A protein surface that mixes exposed hydrocarbon with charges of both signs poses a double problem: a binder must cover the nonpolar patches without stranding a charged group or setting it beside a like charge. Such a site occurs on the Tai4 family T6SS amidase immunity protein of Pluralibacter gergoviae, approached here with a three-helix minibinder of 65 residues. All structures and binding outcomes below are computational predictions, not measurements.

Target sequence: MGAKIIHRYYIFMLMIVSLSAAAKVLPETSSFTQQQIFTHWVENRCIGKITADKALVSDANASAAAWLEVSSLPVEVFEKADAAIDKGLKEPLTGSTHYSYNVLKCTLIAQSRDIQHLYSQ

Starting binder: QLVRELRRRAAKFDGEDGKKEFSALLKQMEDEAAGEPNPEVKREIKRAAKQLLQAYFEAESAQRQ

This is the structural model for those sequences.
């Protein structure tokens, strides 16, 4: 009598735990490494500089702010990174005249030696 | 309210001279945080510096548009 009741509750509890574990789709920004947090900040800040769409500018800046909130780096690093983004955006990306590839350029800038060197200092 | 005040101050850092004043304020805040023995106050100074930086970038974006 008691063993069957305990067995049913155990199975029921396991099913509840399993369903709850499937509820999360996206990771939290705080679960990333500090280097990833800095890299993603650079990407989002860069996206906000390359578009004339006011809604996207606002969203990119807000997204960058979310990365900044979980960063342990001094704010001076982000000041220097902002200037390095501007410098990188002035350099041409050769090879195609059909697309500007500014989104790709933002990814390349974030992975560049100039940007990653600011993190490692 | 703090965010609104920081945005108001950030809008005053206009032009090249304003950018220099902004950078000096950020450095002063980081230096004060580095010398702060109380860890709670230290965290608040660092948080305020981040908020000021974000407000400056938001004001810059609005002027560009």
């Amino acid at each position: 009598m008691g063993a069957k009741i305990i067995h049913r509750y155990y199975i029921f509890m396991l099913m509840i735990v399993s369903l709850s574990a499937a509820a999360k789709v996206l990771p939290e920004t705080s679960s990333f490494t500090q280097q990833q947090i800095f890299t993603h900040w650079v990407e989002n800040r860069c996206i906000g500089k390359i578009t004339a769409d006011k809604a996207l500018v606002s969203d990119a800046n807000a997204s960058a702010a979310a990365w900044l909130e979980v960063s342990s780096l001094p704010v001076e690093v982000f000041e220097k990174a902002d200037a390095a983004i501007d410098k990188g955006l002035k350099e041409p990306l050769t090879g195609s005249t059909h697309y500007s590839y500014n989104v790709l350029k933002c990814t390349l800038i974030a992975q560049s030696r100039d940007i990653q060197h600011l993190y490692s200092q | 309210q703090l965010v609104r005040e920081l945005r108001r101050r950030a809008a005053k850092f206009d032009g090249e001279d304003g950018k220099k004043e902004f950078s000096a304020l950020l450095k002063q805040m980081e230096d004060e945080a580095a010398g702060e023995p109380n860890p709670e106050v230290k965290r608040e100074i660092k948080r305020a510096a981040k908020q000021l930086l974000q407000a400056y970038f938001e004001a810059e974006s609005a002027q560009r548009q």

Initially, binder L26, E30, A49, K50 and L53 gather around target V75, while binder F57 lies against target W41, R45 and D82. Each variant carries one or more changes to the binder and is compared with its parent, the best design so far.

## Variant 1: Q54S

Q54S, in helix 3, increases predicted affinity. The glutamine lay against target A65 and hydrogen-bonded to the backbone of target N61; serine only grazes target A65 and L68. The binder shifts, giving up some contact with target P74 and V75 while its L2 reaches target V17 and its L25 target Y10. The smaller side chain may permit a better overall seating. Q54S is carried forward.

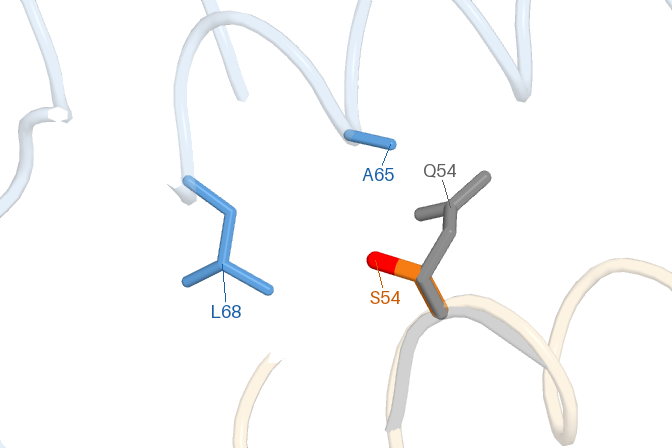
Q54S near target A65 and L68, with the old binder overlaid on the new pose, the old side chain gray, the new one orange and target residues blue. Here and below, any dashes link polar atoms that lie close in one sampled model; some don't hold up in repeat predictions, and the text doesn't count them.

## Variant 2: F57W

With F57W in helix 3, predicted affinity is essentially unchanged. Tryptophan retains the contacts with target W41, R45 and D82 and adds target F78, but the binder moves and its L25 leaves target Y10. The larger ring brings no evident net benefit, and F57 stays.

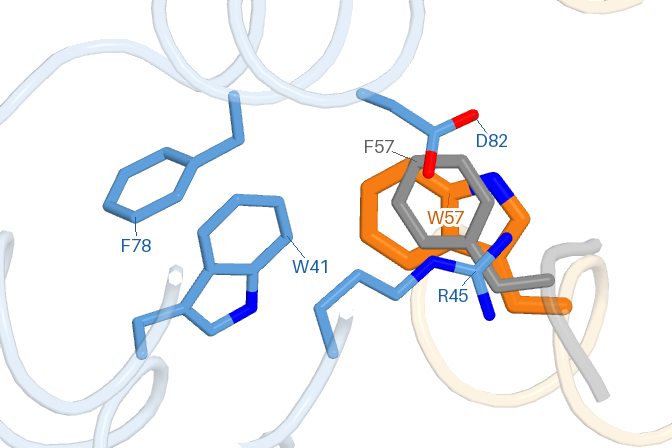
F57W beside target W41, R45, F78 and D82.

## Variant 3: F57D

F57D is predicted to bind worse and is dropped. Aspartate forms a salt bridge with target R45, but loses the ring's contact with target W41 and puts negative charge near target D82 as the binder shifts. Repulsion and reduced nonpolar coverage probably outweigh the new ion pair.

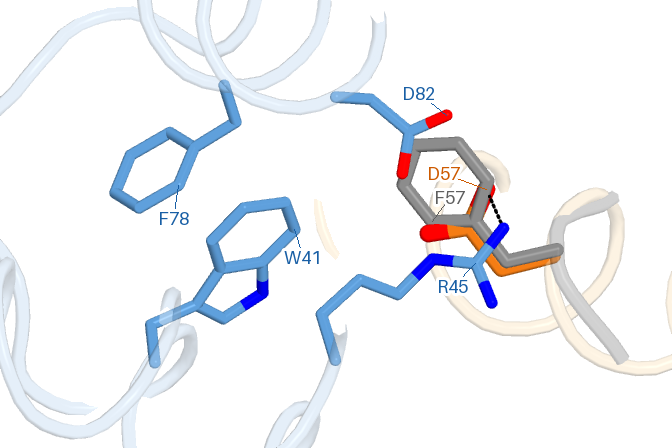
F57D among target W41, R45, F78 and D82.

## Variant 4: L53F+F57Q+Q65Y

The combination L53F+F57Q+Q65Y is computed to be unfavorable. In helix 3, F53 extends beyond target V75 to W41, F78 and E79, while Q57 gives up target W41 and hydrogen-bonds to target D82. Terminal Y65 still meets target K54, and binder L26 loses target V75. Crowding at 53 or polarity at 57 could be responsible, but neither is isolated. The parent stands.

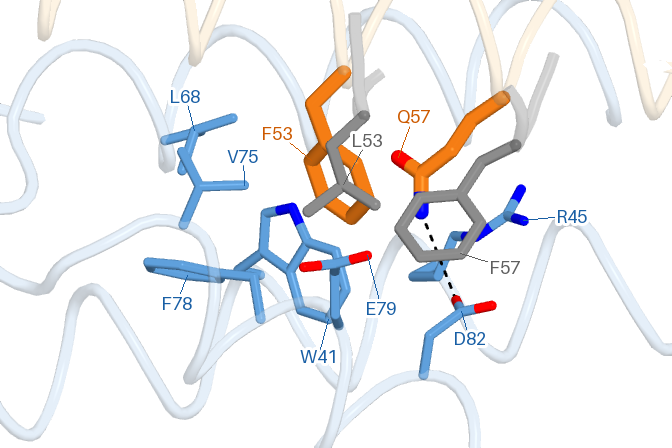
L53F+F57Q with target residues including W41, R45, V75 and D82.

## Variant 5: L25F

L25F, in helix 2, is predicted to bind about as well as the parent and is not adopted. Leucine touched target Y10, whereas phenylalanine finds no lasting partner, suggesting that this contact contributes little in this parent.

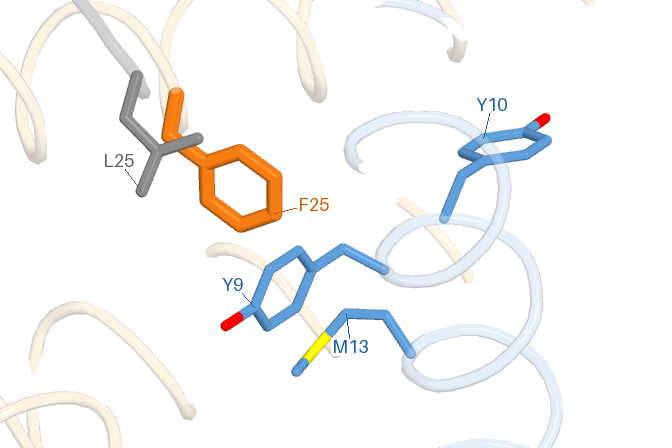
L25F with target Y9, Y10 and M13.

## Variant 6: R9I+E32Q+Q51R

Predicted affinity increases with R9I+E32Q+Q51R, one change in each helix. Position 51 trades contact with target V17 for a salt bridge to target E69. Position 9 loses its contact with target Y9, and 32 has no stable partner before or after. Binder A49 also regains target V75. The ion pair is a plausible contributor, although the changes cannot be credited separately. All three enter the parent.

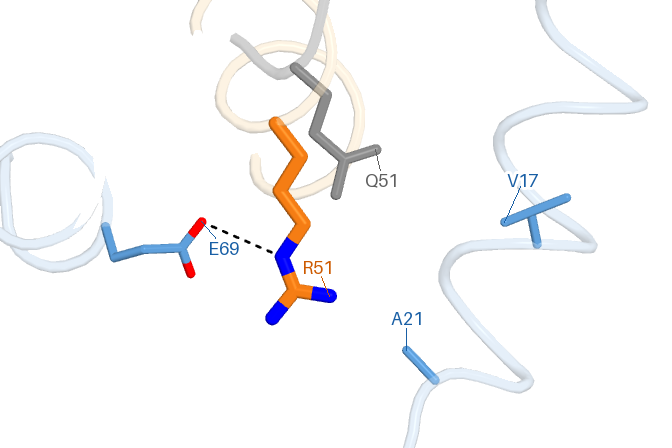
Q51R with target V17, A21 and E69.

## Variant 7: L2S

L2S, at the start of helix 1, is predicted to bind better. In this parent the leucine has no persistent contact, but serine nestles against target V17, S20 and A21 and hydrogen-bonds to the A21 backbone. The binder resettles, bringing its L6, I9 and L25 onto target V17, L14 and Y10, respectively. A small hydroxyl-bearing residue seems to allow a closer approach to this largely hydrophobic target helix. The change is kept.

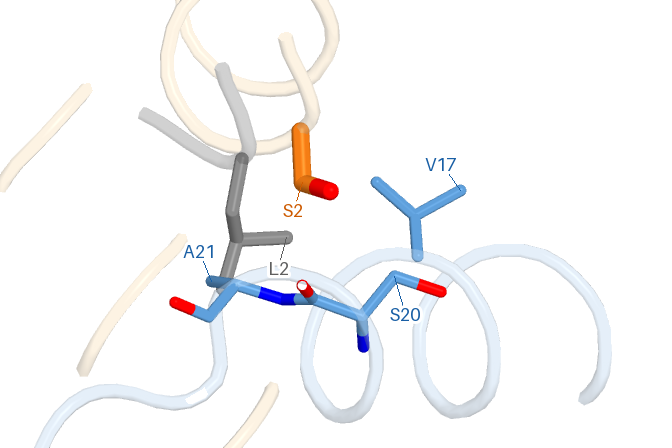
L2S beside target V17, S20 and A21.

## Variant 8: G35R

G35R, at the end of helix 2, is computed to be neutral. Neither residue engages the target consistently, and the contacts exchanged elsewhere, around target M15 and S18, have no apparent net effect. Glycine remains.

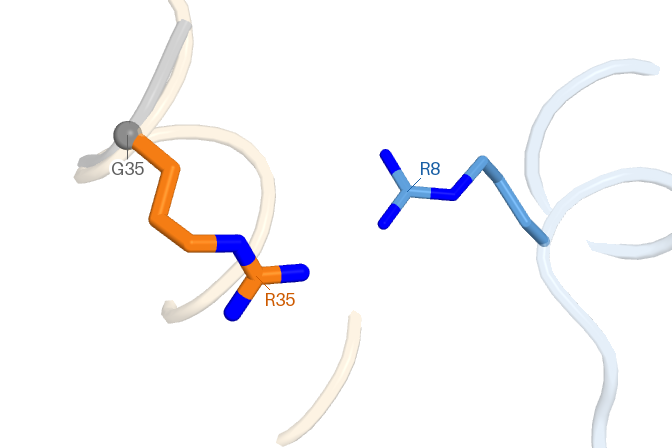
G35R with target R8.

## Variant 9: N38D

The loop change N38D leaves predicted affinity about level and is not retained. Both side chains lie away from the target. Binder R51 loses a hydrogen bond to target S18, apparently at little cost.

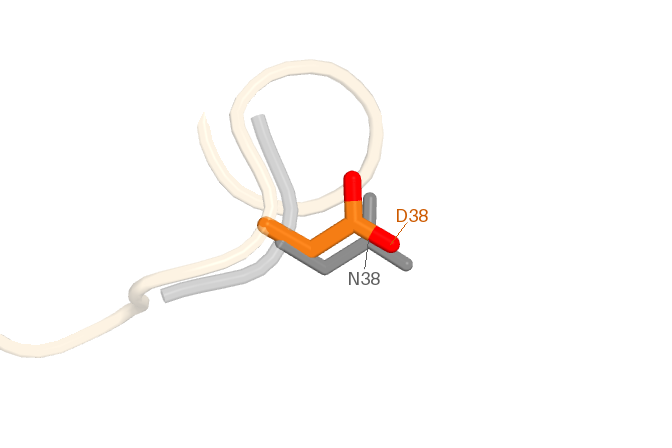
N38D, with no target residue near enough to draw.

## Variant 10: F57I

F57I makes no appreciable difference to predicted affinity. Isoleucine keeps target R45 and reaches target N61, relinquishing W41 and D82. An aromatic ring therefore seems dispensable if the side chain remains nonpolar. The parent is unchanged.

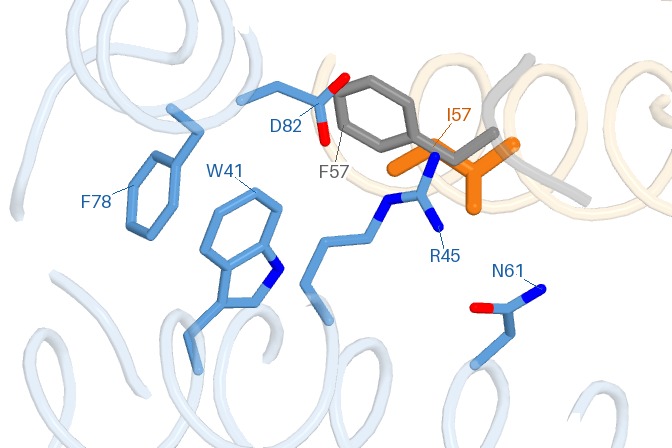
F57I amid target W41, R45, N61, F78 and D82.

## Variant 11: L6Q+L26I+A49Y

For L6Q+L26I+A49Y, predicted affinity decreases sharply. In helix 1, Q6 loses the leucine's contact with target V17. I26 in helix 2 keeps target V75 but loses E79, and Y49 in helix 3 meets V75 with far more bulk than alanine. Binder S2 also parts from target S20 and A21. Lost hydrophobic contact and crowding are both plausible causes, and the set is discarded.

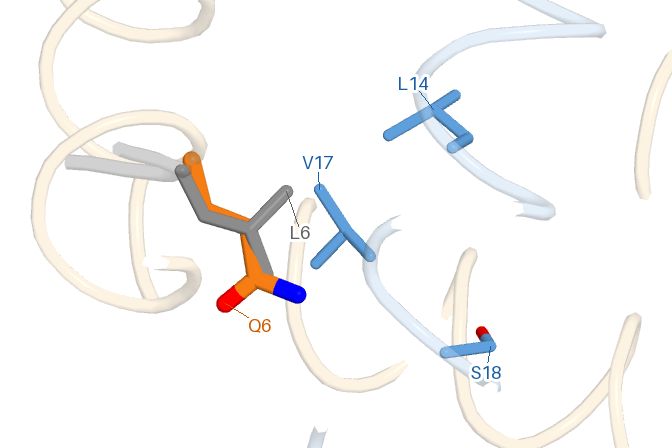
L6Q with target L14, V17 and S18.

## Variant 12: S23H

S23H, in helix 2, is predicted to bind much like the parent. Histidine preserves the hydrogen bond to target E79 and also leans against that residue, while binder E30 loses its bond to the target V75 backbone. Either donor appears adequate, and serine stays.

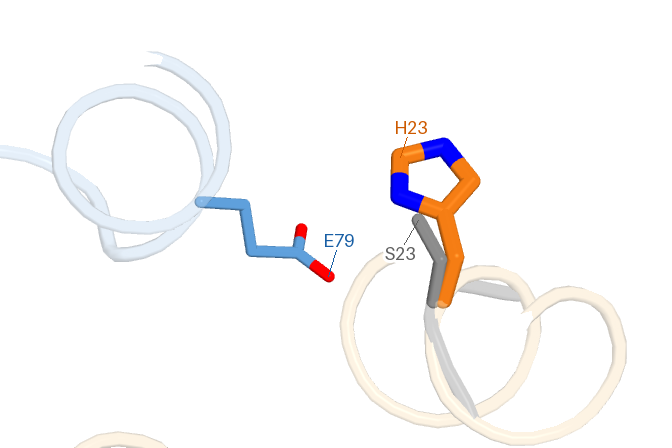
S23H next to target E79.

## Variant 13: L52W+S61Y+Q65M

L52W+S61Y+Q65M is computed to be strongly unfavorable. In helix 3, where leucine only brushed target L14, W52 bonds to its backbone and covers target L14, V17 and S18. However, binder I9 and L25 lose target L14. Y61 exchanges a hydrogen bond to target N61 for contact with target V57, and terminal M65 releases target K54. The added bulk may displace useful interactions, though no single change can be blamed. None is kept.

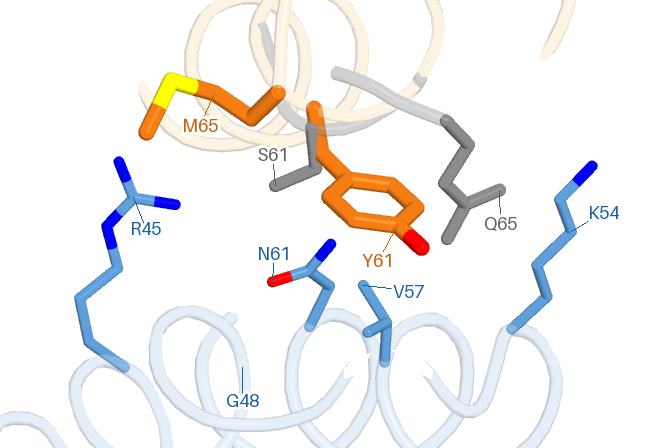
S61Y+Q65M with target R45, G48, K54, V57 and N61.

## Variant 14: F57V

Predicted affinity holds roughly steady with F57V. Like isoleucine, valine touches target R45 and N61 in place of the ring's span across target W41, R45 and D82. This supports the inference that nonpolar character matters more here than size. The parent keeps F57.

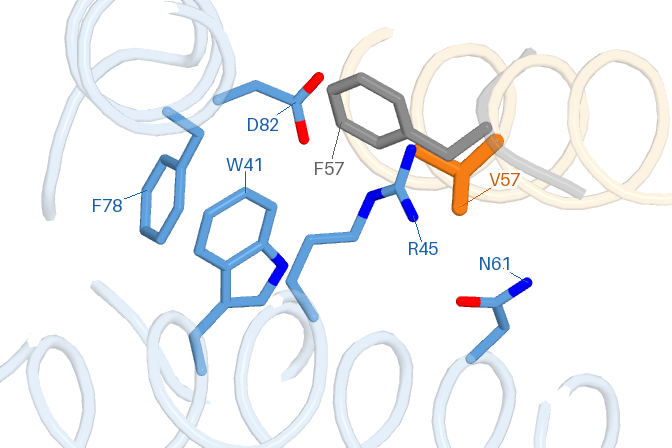
F57V near target W41, R45, N61, F78 and D82.

## Variant 15: P37K

P37K has little effect on predicted affinity and is set aside. Neither proline nor lysine holds a target contact from this loop. Contacts appear elsewhere, including binder V3 with target A21, but why they bring no benefit is unclear.

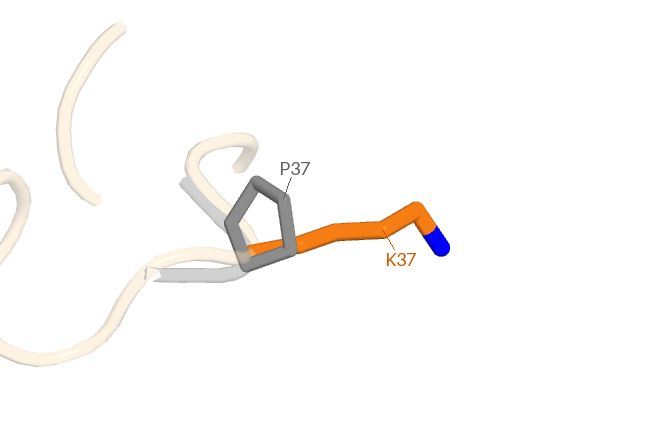
P37K, with no target residue within drawing distance.

## Variant 16: L25K

L25K decreases predicted affinity. In this parent, the helix 2 leucine rests on both target Y10 and L14. Lysine holds neither, and the binder moves, detaching its S2 from target V17, S20 and A21. Since phenylalanine was tolerated in an earlier parent, the cost may reflect charge beside a nonpolar surface, or this position's greater involvement since L2S. Leucine is retained.

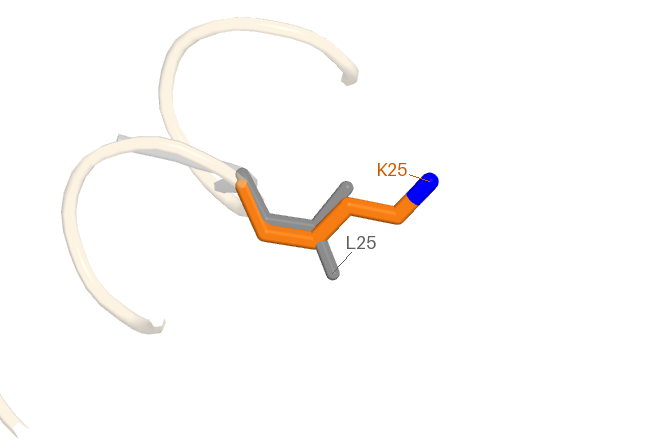
L25K, with the old binder overlaid on the new pose and no target residue close enough to show.

## Variant 17: L26N+R47Y+Q65W

L26N+R47Y+Q65W is predicted to bind far worse and is rejected. N26 in helix 2 loses target E79 and presents a polar amide to target V75. Position 47 in helix 3 remains marginal, skimming target E69, while terminal W65 adds target V57 to K54. Binder L6 and L25 lose target V17 and L14, respectively. Polarity at 26 is a reasonable suspect, but is not tested alone.

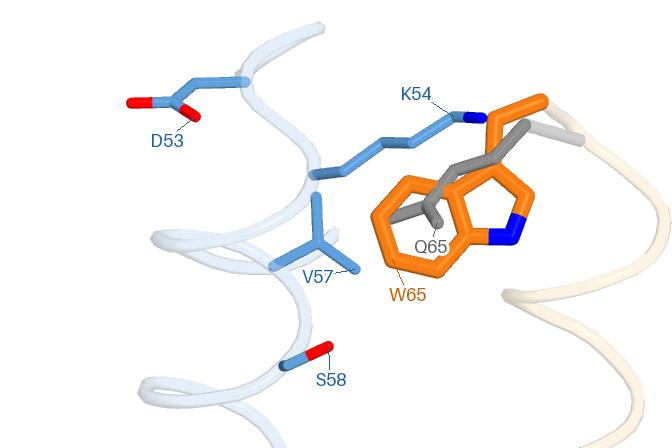
Q65W with target D53, K54, V57 and S58.

## Variant 18: E58D

E58D, in helix 3, is computed to be about neutral. Glutamate scarcely reached target N61 and A65, whereas aspartate hydrogen-bonds to N61. Lost contacts from binder K50 and S54 may offset that bond, and the parent stands.

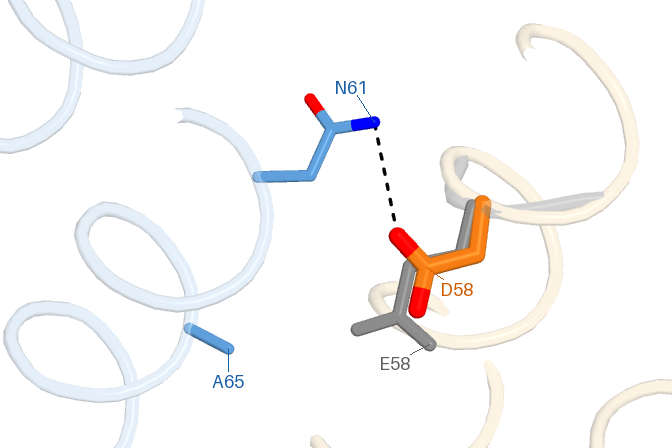
E58D beside target N61 and A65.

## The resulting design

The best design overall is variant 7, which carries L2S+R9I+E32Q+Q51R+Q54S. It is predicted to bind far better than the starting binder, and its interface is modelled with confidence.

Final binder: QSVRELRRIAAKFDGEDGKKEFSALLKQMEDQAAGEPNPEVKREIKRAAKRLLSAYFEAESAQRQ

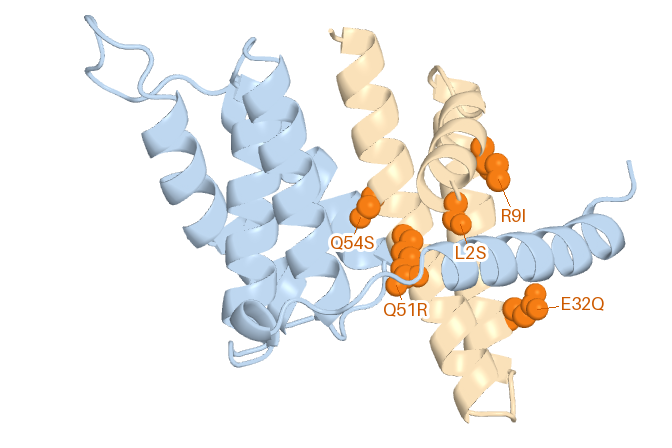
The whole final complex, with the target pale blue, the binder pale orange and side chains that differ from the start as orange spheres.

The predictions favor a binder that covers both the target's hydrophobic N-terminal helix and the patch around target V75. Nonpolar binder L6, I9, L25 and M29 serve the former, and L26, A49 and L53 the latter. Serine is favored at binder positions 2 and 54, the only individually isolated gains, probably because small residues let the helices seat better. Binder position 57 accepts nonpolar side chains from valine to tryptophan.

Polar contacts complete the modelled interface. Binder R51 pairs with target E69, binder E60 with target R45, and a donor at binder position 23 with target E79, while binder K50 bonds to the target backbone and S61 to target N61. The separate contributions of these contacts remain uncertain.

The predictions disfavor lysine at binder position 25 and aspartate at 57, even though the latter forms a salt bridge. More tentatively, because the changes came in groups, they argue against polar residues at 6 and 26 and bulky aromatics at 49, 52, 53 and 61, where added size may disturb neighboring contacts.